Reshaping a nanobody against a Clostridium phosphotransferase IIA component

The target is the lichenan-specific phosphotransferase enzyme IIA component from Clostridium, or possibly one domain of it: MDEINEIEFKLIMHSGNARSYAMEAIKEADKGNFKKANELLSEAKKELLNAQRSHSGIIQDEAAGKKIEITLLLMHSEDHLASSIIVVDLAKEIINIHQKYSKEEN

The starting binder is this nanobody: QVKLEESGGGLVQAGGSLRLSCAASGRTDSIEIMGWFRQTPGKERELVAAILLGFGVTHYADSVKGRFTISRDNAKSTVYLQMNSLKPEDTAVYYCAAAPPGDRFSYWGPGTQVTVSS

In silico complex, binder last:
Amino acid sequence: MDEINEIEFKLIMHSGNARSYAMEAIKEADKGNFKKANELLSEAKKELLNAQRSHSGIIQDEAAGKKIEITLLLMHSEDHLASSIIVVDLAKEIINIHQKYSKEEN
Amino acid sequence: QVKLEESGGGLVQAGGSLRLSCAASGRTDSIEIMGWFRQTPGKERELVAAILLGFGVTHYADSVKGRFTISRDNAKSTVYLQMNSLKPEDTAVYYCAAAPPGDRFSYWGPGTQVTVSS
Repeated sequence: MDEINEIEFKLIMHSGNARSYAMEAIKEADKGNFKKANELLSEAKKELLNAQRSHSGIIQDEAAGKKIEITLLLMHSEDHLASSIIVVDLAKEIINIHQKYSKEEN
Repeated sequence: QVKLEESGGGLVQAGGSLRLSCAASGRTDSIEIMGWFRQTPGKERELVAAILLGFGVTHYADSVKGRFTISRDNAKSTVYLQMNSLKPEDTAVYYCAAAPPGDRFSYWGPGTQVTVSS
């Protein structure tokens, strides 16, 4: 029980970090700071990887027939992960758009 | 806007205990996680302990597990760090930090010095 709460905590924390880095990356791209934007996007992807590693343990246990207790905390952590995956994916596309229009202006 | 203020730092002998407090004010209903970081000169801040305010779930760095305990009093918008069995290696500036939902730790206190003498 304490071990599952630790996994859910890590999911929330790493997902939040990823989303925050992704949003900051967009802001840097808007300023034309594309080197910094890509560094921040790389940090966001590292945080997502950490969250997904913690998550895969729960998925593997369920697939092996272990009954996983569904709690509000588990649902909350899944929402954070899903939301952060979407934000990071969109941040990459938004940065590409900013970069494309910067080159066209020149 | 959230303001954080630490208290309870000071000088203590090795093996001793200290209790840090962090009071949050402002839009405290927008905070999901509070925690404690520490920093020694020339090094990056490291996470020591954190707590999900709504769920009460805690997280600790390996170096402090079994010695430090984070707790909360949501009615006072305050978190505490009970530091037991202190070592000289625990000497650092301790920062309270807070994170809104879907964000990293973005609110920081000014820090409080903890010094553990041998």

The site is a mostly helical surface, with hydrophobic patches around F9 and L73 and a polar stretch from N17 to E24. The nanobody's CDR2 covers the hydrophobic patches, its CDR3 meets the polar stretch, and E32 in its CDR1 hydrogen bonds to the target's H76 and H80.

All structures and binding effects here are inferred by computation, not observed. Numbering runs sequentially along each chain, without an antibody scheme. Mutations are always in the nanobody, and each variant is compared with the parent, the best design so far.

Q: What does I33V do in CDR1?

A: The modelled interface is essentially unchanged, and the parent stays. Valine rests against the target's F9 as isoleucine does, and the nanobody's F105 gains contact with the target's M13. The extra methyl group of isoleucine seems dispensable.

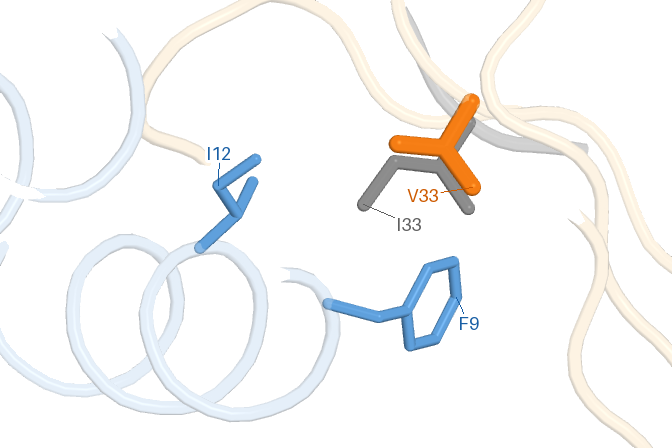
I33V beside the target's F9 and I12, with the old side chain gray, the new one orange and target residues blue. These views use one predicted model apiece and draw its polar contacts as dashes; the description keeps to bonds found in a majority of the models.

Q: How does P101G/G102E fare in CDR3?

A: It scores below the parent and is dropped. E102 forms a salt bridge with the target's R19 and lies against H80, where glycine only brushed the surface. But G101 gives up proline's slight contact with H80, the nanobody's I33 leaves F9, and its R104 now bonds to S20 through the backbone instead. Losing the rigid proline may loosen the loop, though the mutations cannot be separated.

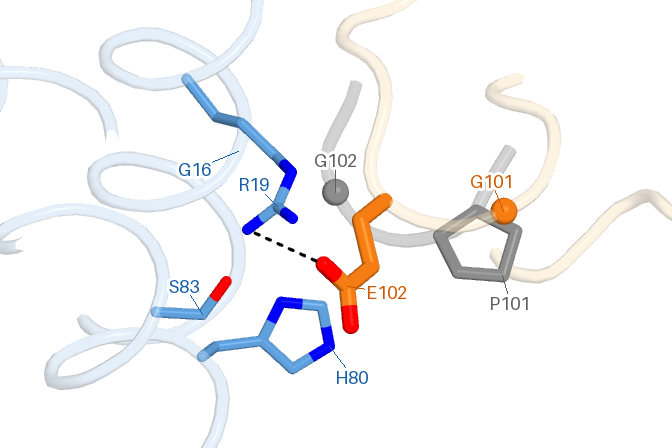
P101G/G102E near the target's G16, R19, H80 and S83.

Q: What happens with L52T/F55L in CDR2?

A: The modelled interface deteriorates sharply, so the parent stays. In the parent, L52 lies against the target's F9 and I12, and F55 against L72, L73 and H76. The variant has no reliable placement on the target, leaving no new contacts to read. Shrinking both side chains plausibly removes too much hydrophobic surface.

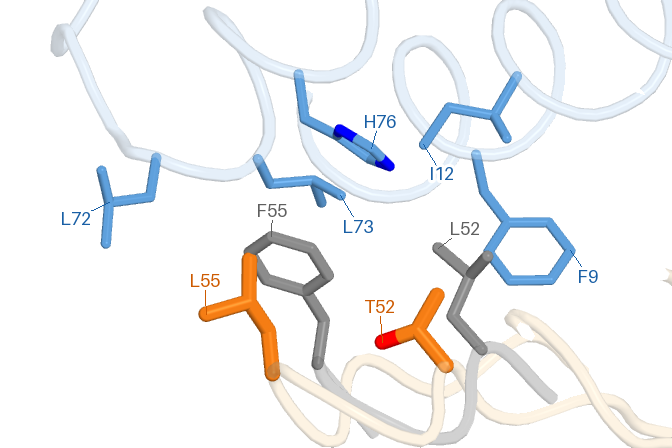
L52T/F55L with the target's F9, I12, L72, L73 and H76.

Q: And F55N by itself?

A: It is predicted to weaken binding and is not kept. Asparagine only grazes the target's L73, letting go of L72 and H76. New contacts from the nanobody's L47 to F9 and V57 to L73 do not compensate. A small polar amide is probably a poor substitute for a broad ring against leucines.

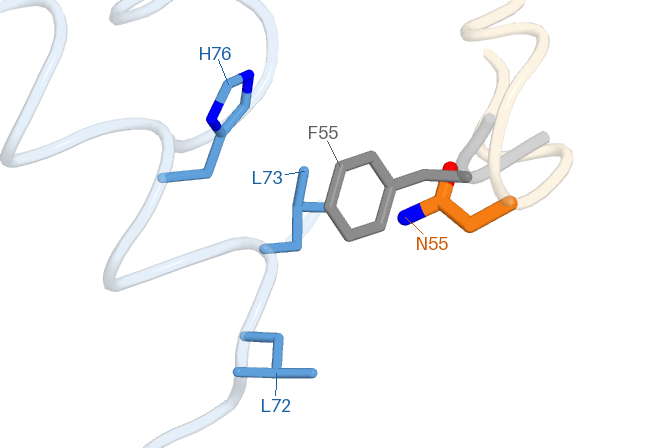
F55N facing the target's L72, L73 and H76.

Q: What comes of V57S/G102Q, spanning CDR2 and CDR3?

A: It scores level with the parent, which stays. S57 gives up valine's contacts with the target's N5 and F9 and only skims L73. Q102 reaches further than glycine, touching H80 and hydrogen bonding to S83, with a backbone hydrogen bond to R19. Gains and losses may cancel, or neither may matter much.

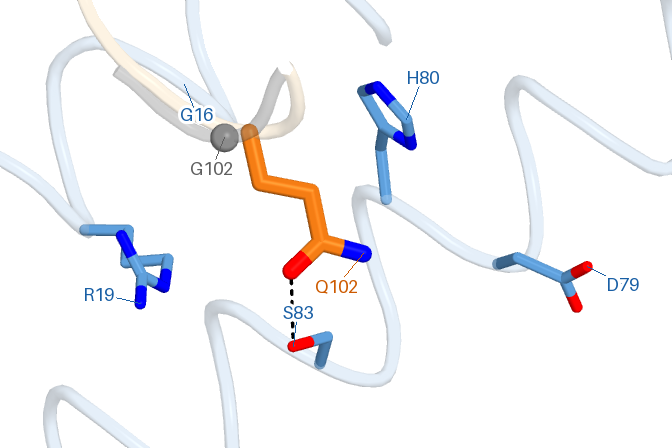
G102Q among the target's G16, R19, D79, H80 and S83.

Q: Does I51T matter in CDR2?

A: Predicted binding hardly moves, and the mutation is left behind. Isoleucine only brushes the target's F9 and threonine makes no lasting contact, so there seems little to lose.

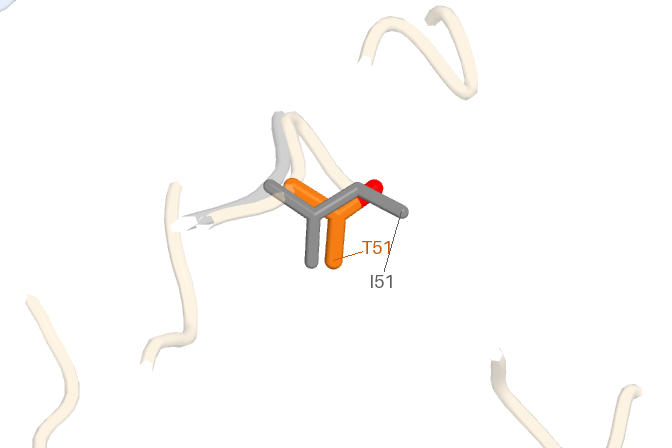
I51T, with no target residue close enough to be drawn.

Q: How about F55V/V57H, both in CDR2?

A: The pair is expected to reduce affinity and is dropped. V55 holds the target's L73 but loses L72 and H76. H57 trades F9 for L73 and adds a hydrogen bond to N5, while the nanobody's L47 and L52 pick up F9 and L73 respectively. The missing ring is the likelier cause, given F55N, but H57 may contribute.

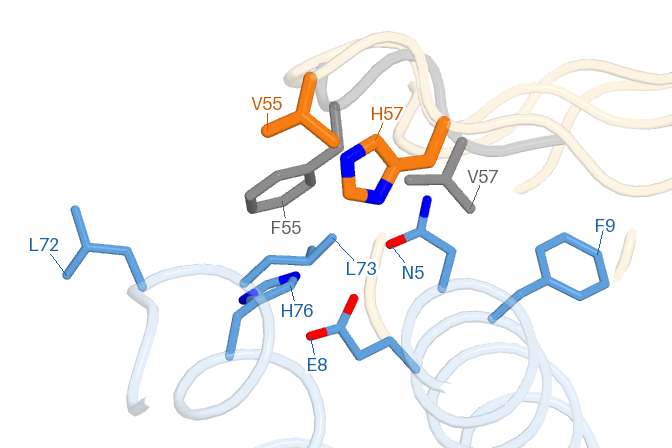
F55V/V57H near the target's N5, F9, L72, L73 and H76.

Q: What does A99R/P101E do in CDR3?

A: The modelled interface improves, and this variant becomes the parent. Alanine had no lasting target contact, whereas R99 lies along the target's M13 and hydrogen bonds to its backbone and to N17. Arginine suits such a spot, with a long nonpolar stem and a tip that donates hydrogen bonds. E101 only grazes H76 and H80. Elsewhere, the nanobody's V57 gains L73 and its L52 eases off I12. The contacts point to R99, although the mutations arrive together.

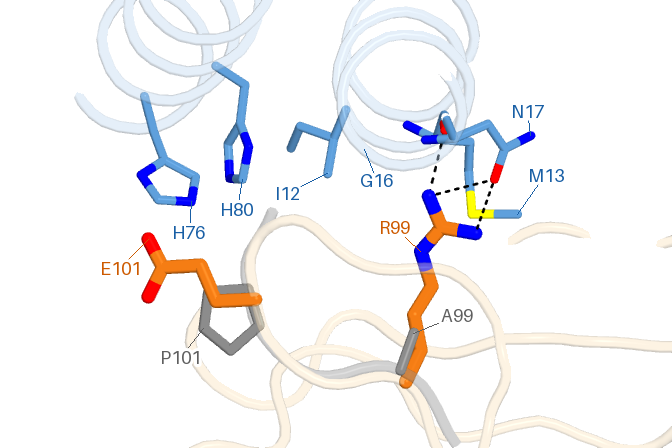
A99R/P101E with the target's I12, M13, G16, N17, H76 and H80.

Q: What follows from R99F?

A: It scores far below the new parent and is discarded. Arginine's contacts with the target's M13 and N17 give way to a complex that cannot be modelled with confidence. Phenylalanine cannot donate those hydrogen bonds, and its rigid ring may fit badly where a flexible chain lay.

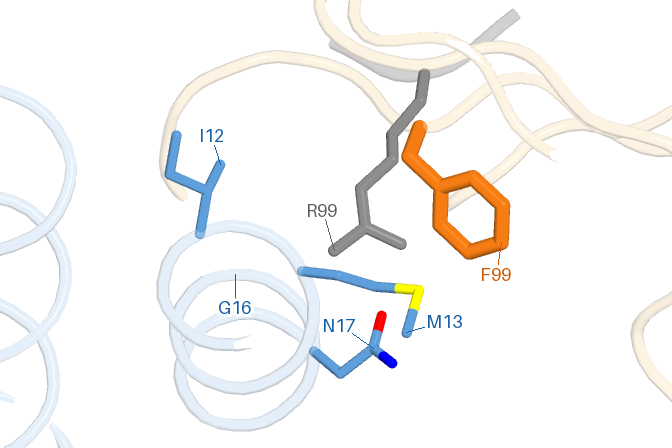
R99F beside the target's I12, M13, G16 and N17.

Q: How does L52A/D103N, in CDR2 and CDR3, compare?

A: It is predicted to weaken binding, and the parent stays. L52 by now only skims the target's F9, I12 and L73, and alanine retains just a faint touch on F9. N103 keeps aspartate's hydrogen bond to S20, but the nanobody's E32 loses its bond to H80. Either the lost bulk or the lost charge could be responsible.

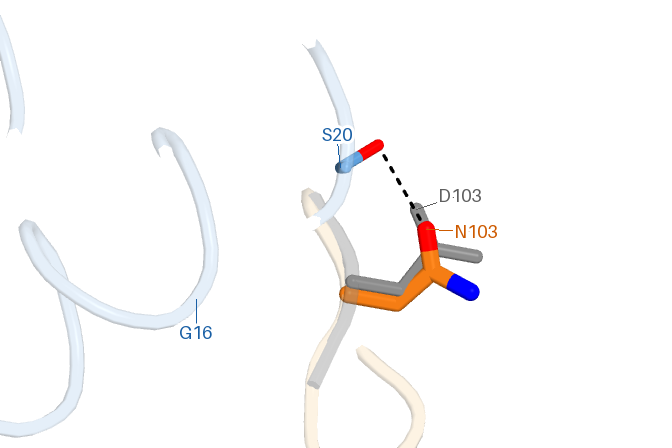
D103N near the target's G16 and S20.

Q: What about V57S alone, in CDR2?

A: It is expected to enhance affinity and is carried forward. Valine sat against the target's N5 and L73, while serine meets I4 in the target's N-terminal tail. The nanobody's L52 also reaches I4, its T58 pairs backbone to backbone with D2, and its framework L47 gains F9. In exchange, its I33 leaves F9 and its H59 loses a hydrogen bond to E6.

The smaller side chain may let the tail settle along CDR2. The same mutation gave no net gain alongside G102Q in the earlier parent, so context seems to matter.

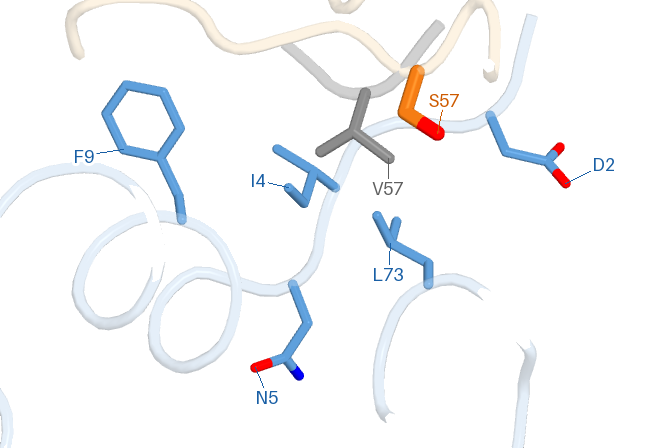
V57S with the target's D2, I4, N5, F9 and L73.

Q: What is the effect of E32G/D103Q, in CDR1 and CDR3?

A: The modelled interface deteriorates, and neither mutation is kept. Glycine cannot make E32's hydrogen bonds to the target's H76 and H80, and the longer Q103 only brushes S20, where aspartate was bonded. New hydrogen bonds from the nanobody's E101 to H80 and R104 to Y21 apparently fall short of replacing them.

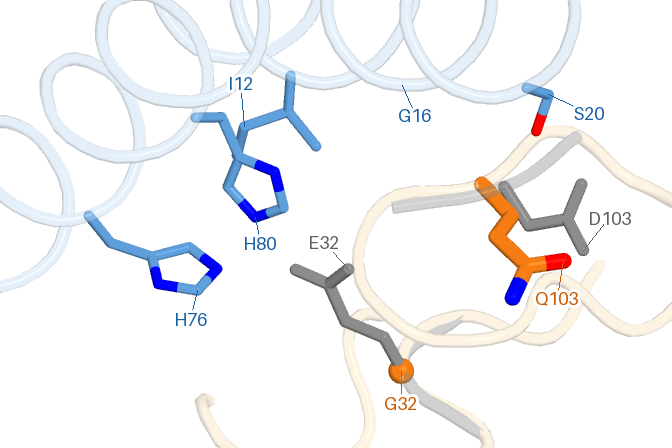
E32G/D103Q near the target's G16, S20, H76 and H80.

Q: Where does S57V/D103S land?

A: It scores below the parent and is set aside. Valine returns CDR2 to the target's N5 and L73, undoing the I4 contacts and the backbone pairing with D2. In CDR3, S103 lacks aspartate's hydrogen bond to S20. Reversing V57S could explain the decline alone, so the cost of D103S is uncertain.

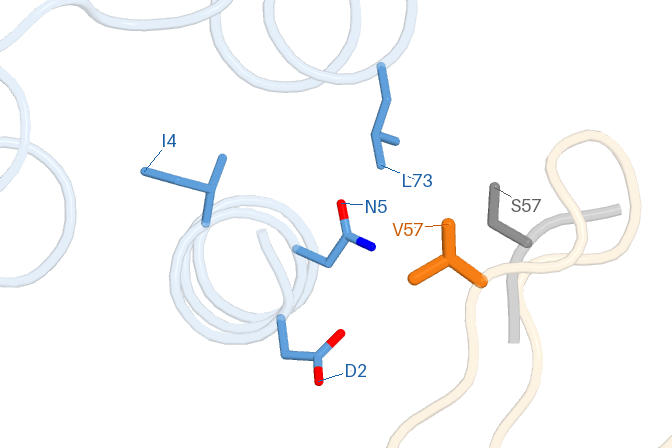
S57V beside the target's D2, I4, N5 and L73.

Q: What does G56Q/R99G bring to CDR2 and CDR3?

A: It is predicted to weaken binding greatly, and the parent stays. Q56 skims the target's M1 and D2 much as glycine did. G99 loses arginine's contacts with I12, M13 and N17, and the nanobody's E32 parts from H76 and H80. R99G is the likelier cause, though replacing glycine at 56 could also strain CDR2.

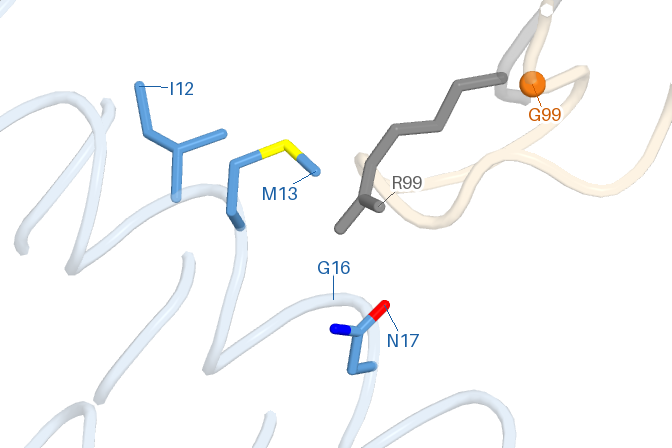
R99G near the target's I12, M13, G16 and N17.

Q: And R99L?

A: It is expected to reduce affinity and is not adopted. Leucine still lies against the target's M13, but cannot hydrogen bond to N17 or the backbone of I12 and M13. This suggests that nonpolar contact is only part of what arginine supplies.

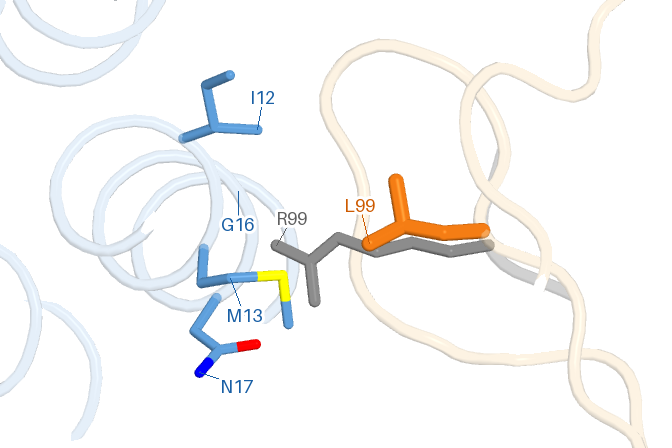
R99L facing the target's I12, M13, G16 and N17.

Q: How does R99N/R104Q fare in CDR3?

A: It scores far below the parent and is dropped. N99 is polar but apparently too short, making no lasting target contact. Q104 stays against the target's N17 and S20, with a backbone hydrogen bond to S20, but loses Y21 and the salt bridge to E24. Both mutations remove reach and positive charge, and their shares are unknown.

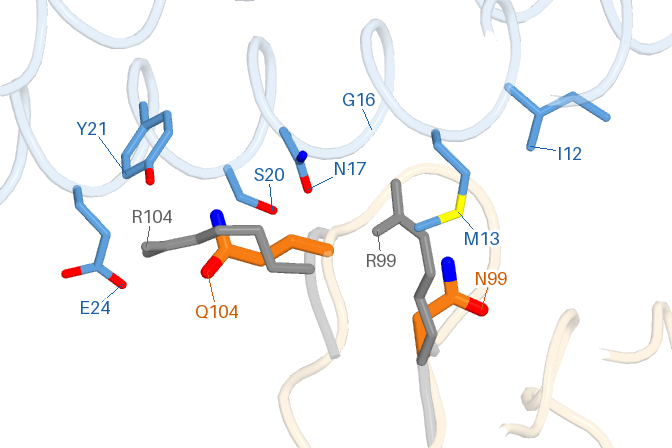
R99N/R104Q along the target's M13, N17, S20, Y21 and E24.

Q: What does F55L do alone in CDR2?

A: The modelled interface deteriorates steeply, so the parent stays. Leucine keeps the target's L72 and L73 but misses H76, and the nanobody's S57 picks up L73. Every replacement modelled with contacts here loses H76, suggesting that the ring's reach and flat shape matter. The contacts do not explain why this drop is so large.

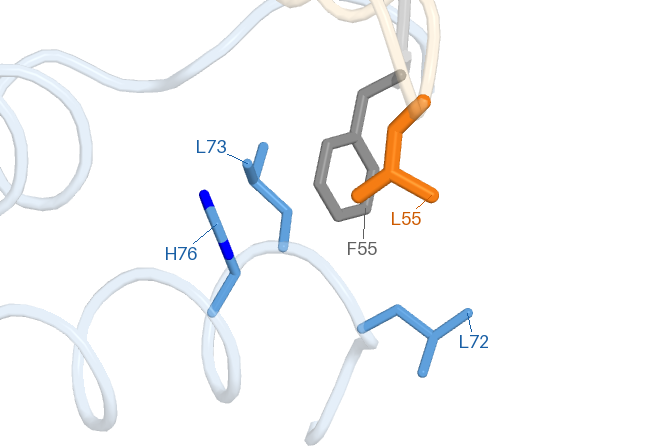
F55L beside the target's L72, L73 and H76.

Q: What about A50S/I51K in CDR2?

A: Predicted binding is about the same, and the parent is retained. S50 touches the target's F9 as alanine does, while K51 drops isoleucine's contact with M1. The nanobody's H59 gains I4 and a hydrogen bond to E6, as its L52 leaves I4. These positions appear tolerant.

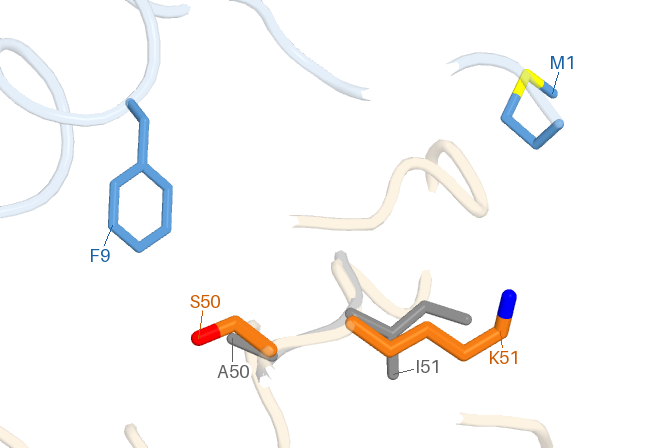
A50S/I51K near the target's M1 and F9.

The best design overall carries V57S/A99R/P101E: QVKLEESGGGLVQAGGSLRLSCAASGRTDSIEIMGWFRQTPGKERELVAAILLGFGSTHYADSVKGRFTISRDNAKSTVYLQMNSLKPEDTAVYYCAARPEGDRFSYWGPGTQVTVSS

It scores far above the start, with moderate confidence in the predicted interface. The target's tail lies along CDR2, and its E3 forms a salt bridge with the nanobody's framework K65.

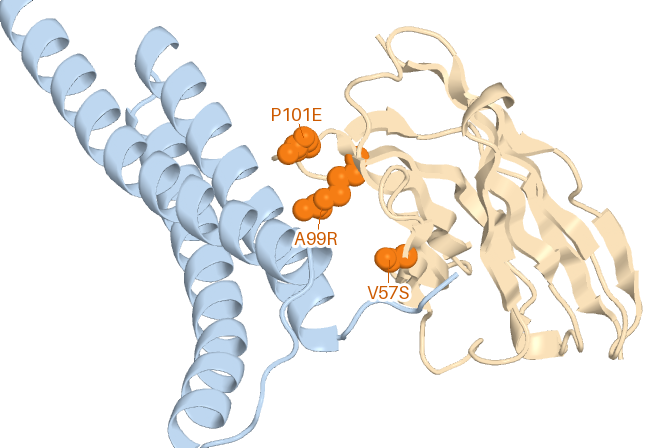
The final complex, with the target pale blue, the nanobody pale orange and side chains that differ from the start as orange spheres.

For this target, the predictions most clearly favor two binder residues: phenylalanine at 55, spanning the target's L72, L73 and H76, and arginine at 99, lying along M13 and hydrogen bonding to N17 and the nearby backbone. They also favor a small serine at 57, with the target's tail running beside the nanobody's T58, and the target's F9 stays covered by the nanobody's L47, A50 and H59.

With less certainty, since these changed only in pairs, they favor keeping acidic E32 toward the target's histidines, D103 toward S20, basic R104 toward E24, and leucine at 52. Positions 33, 50 and 51 accept the substitutions tried. The predictions argue against smaller, nonaromatic residues at 55, short or purely hydrophobic ones at 99, and trusting a new salt bridge or hydrogen bond without checking what is lost around it.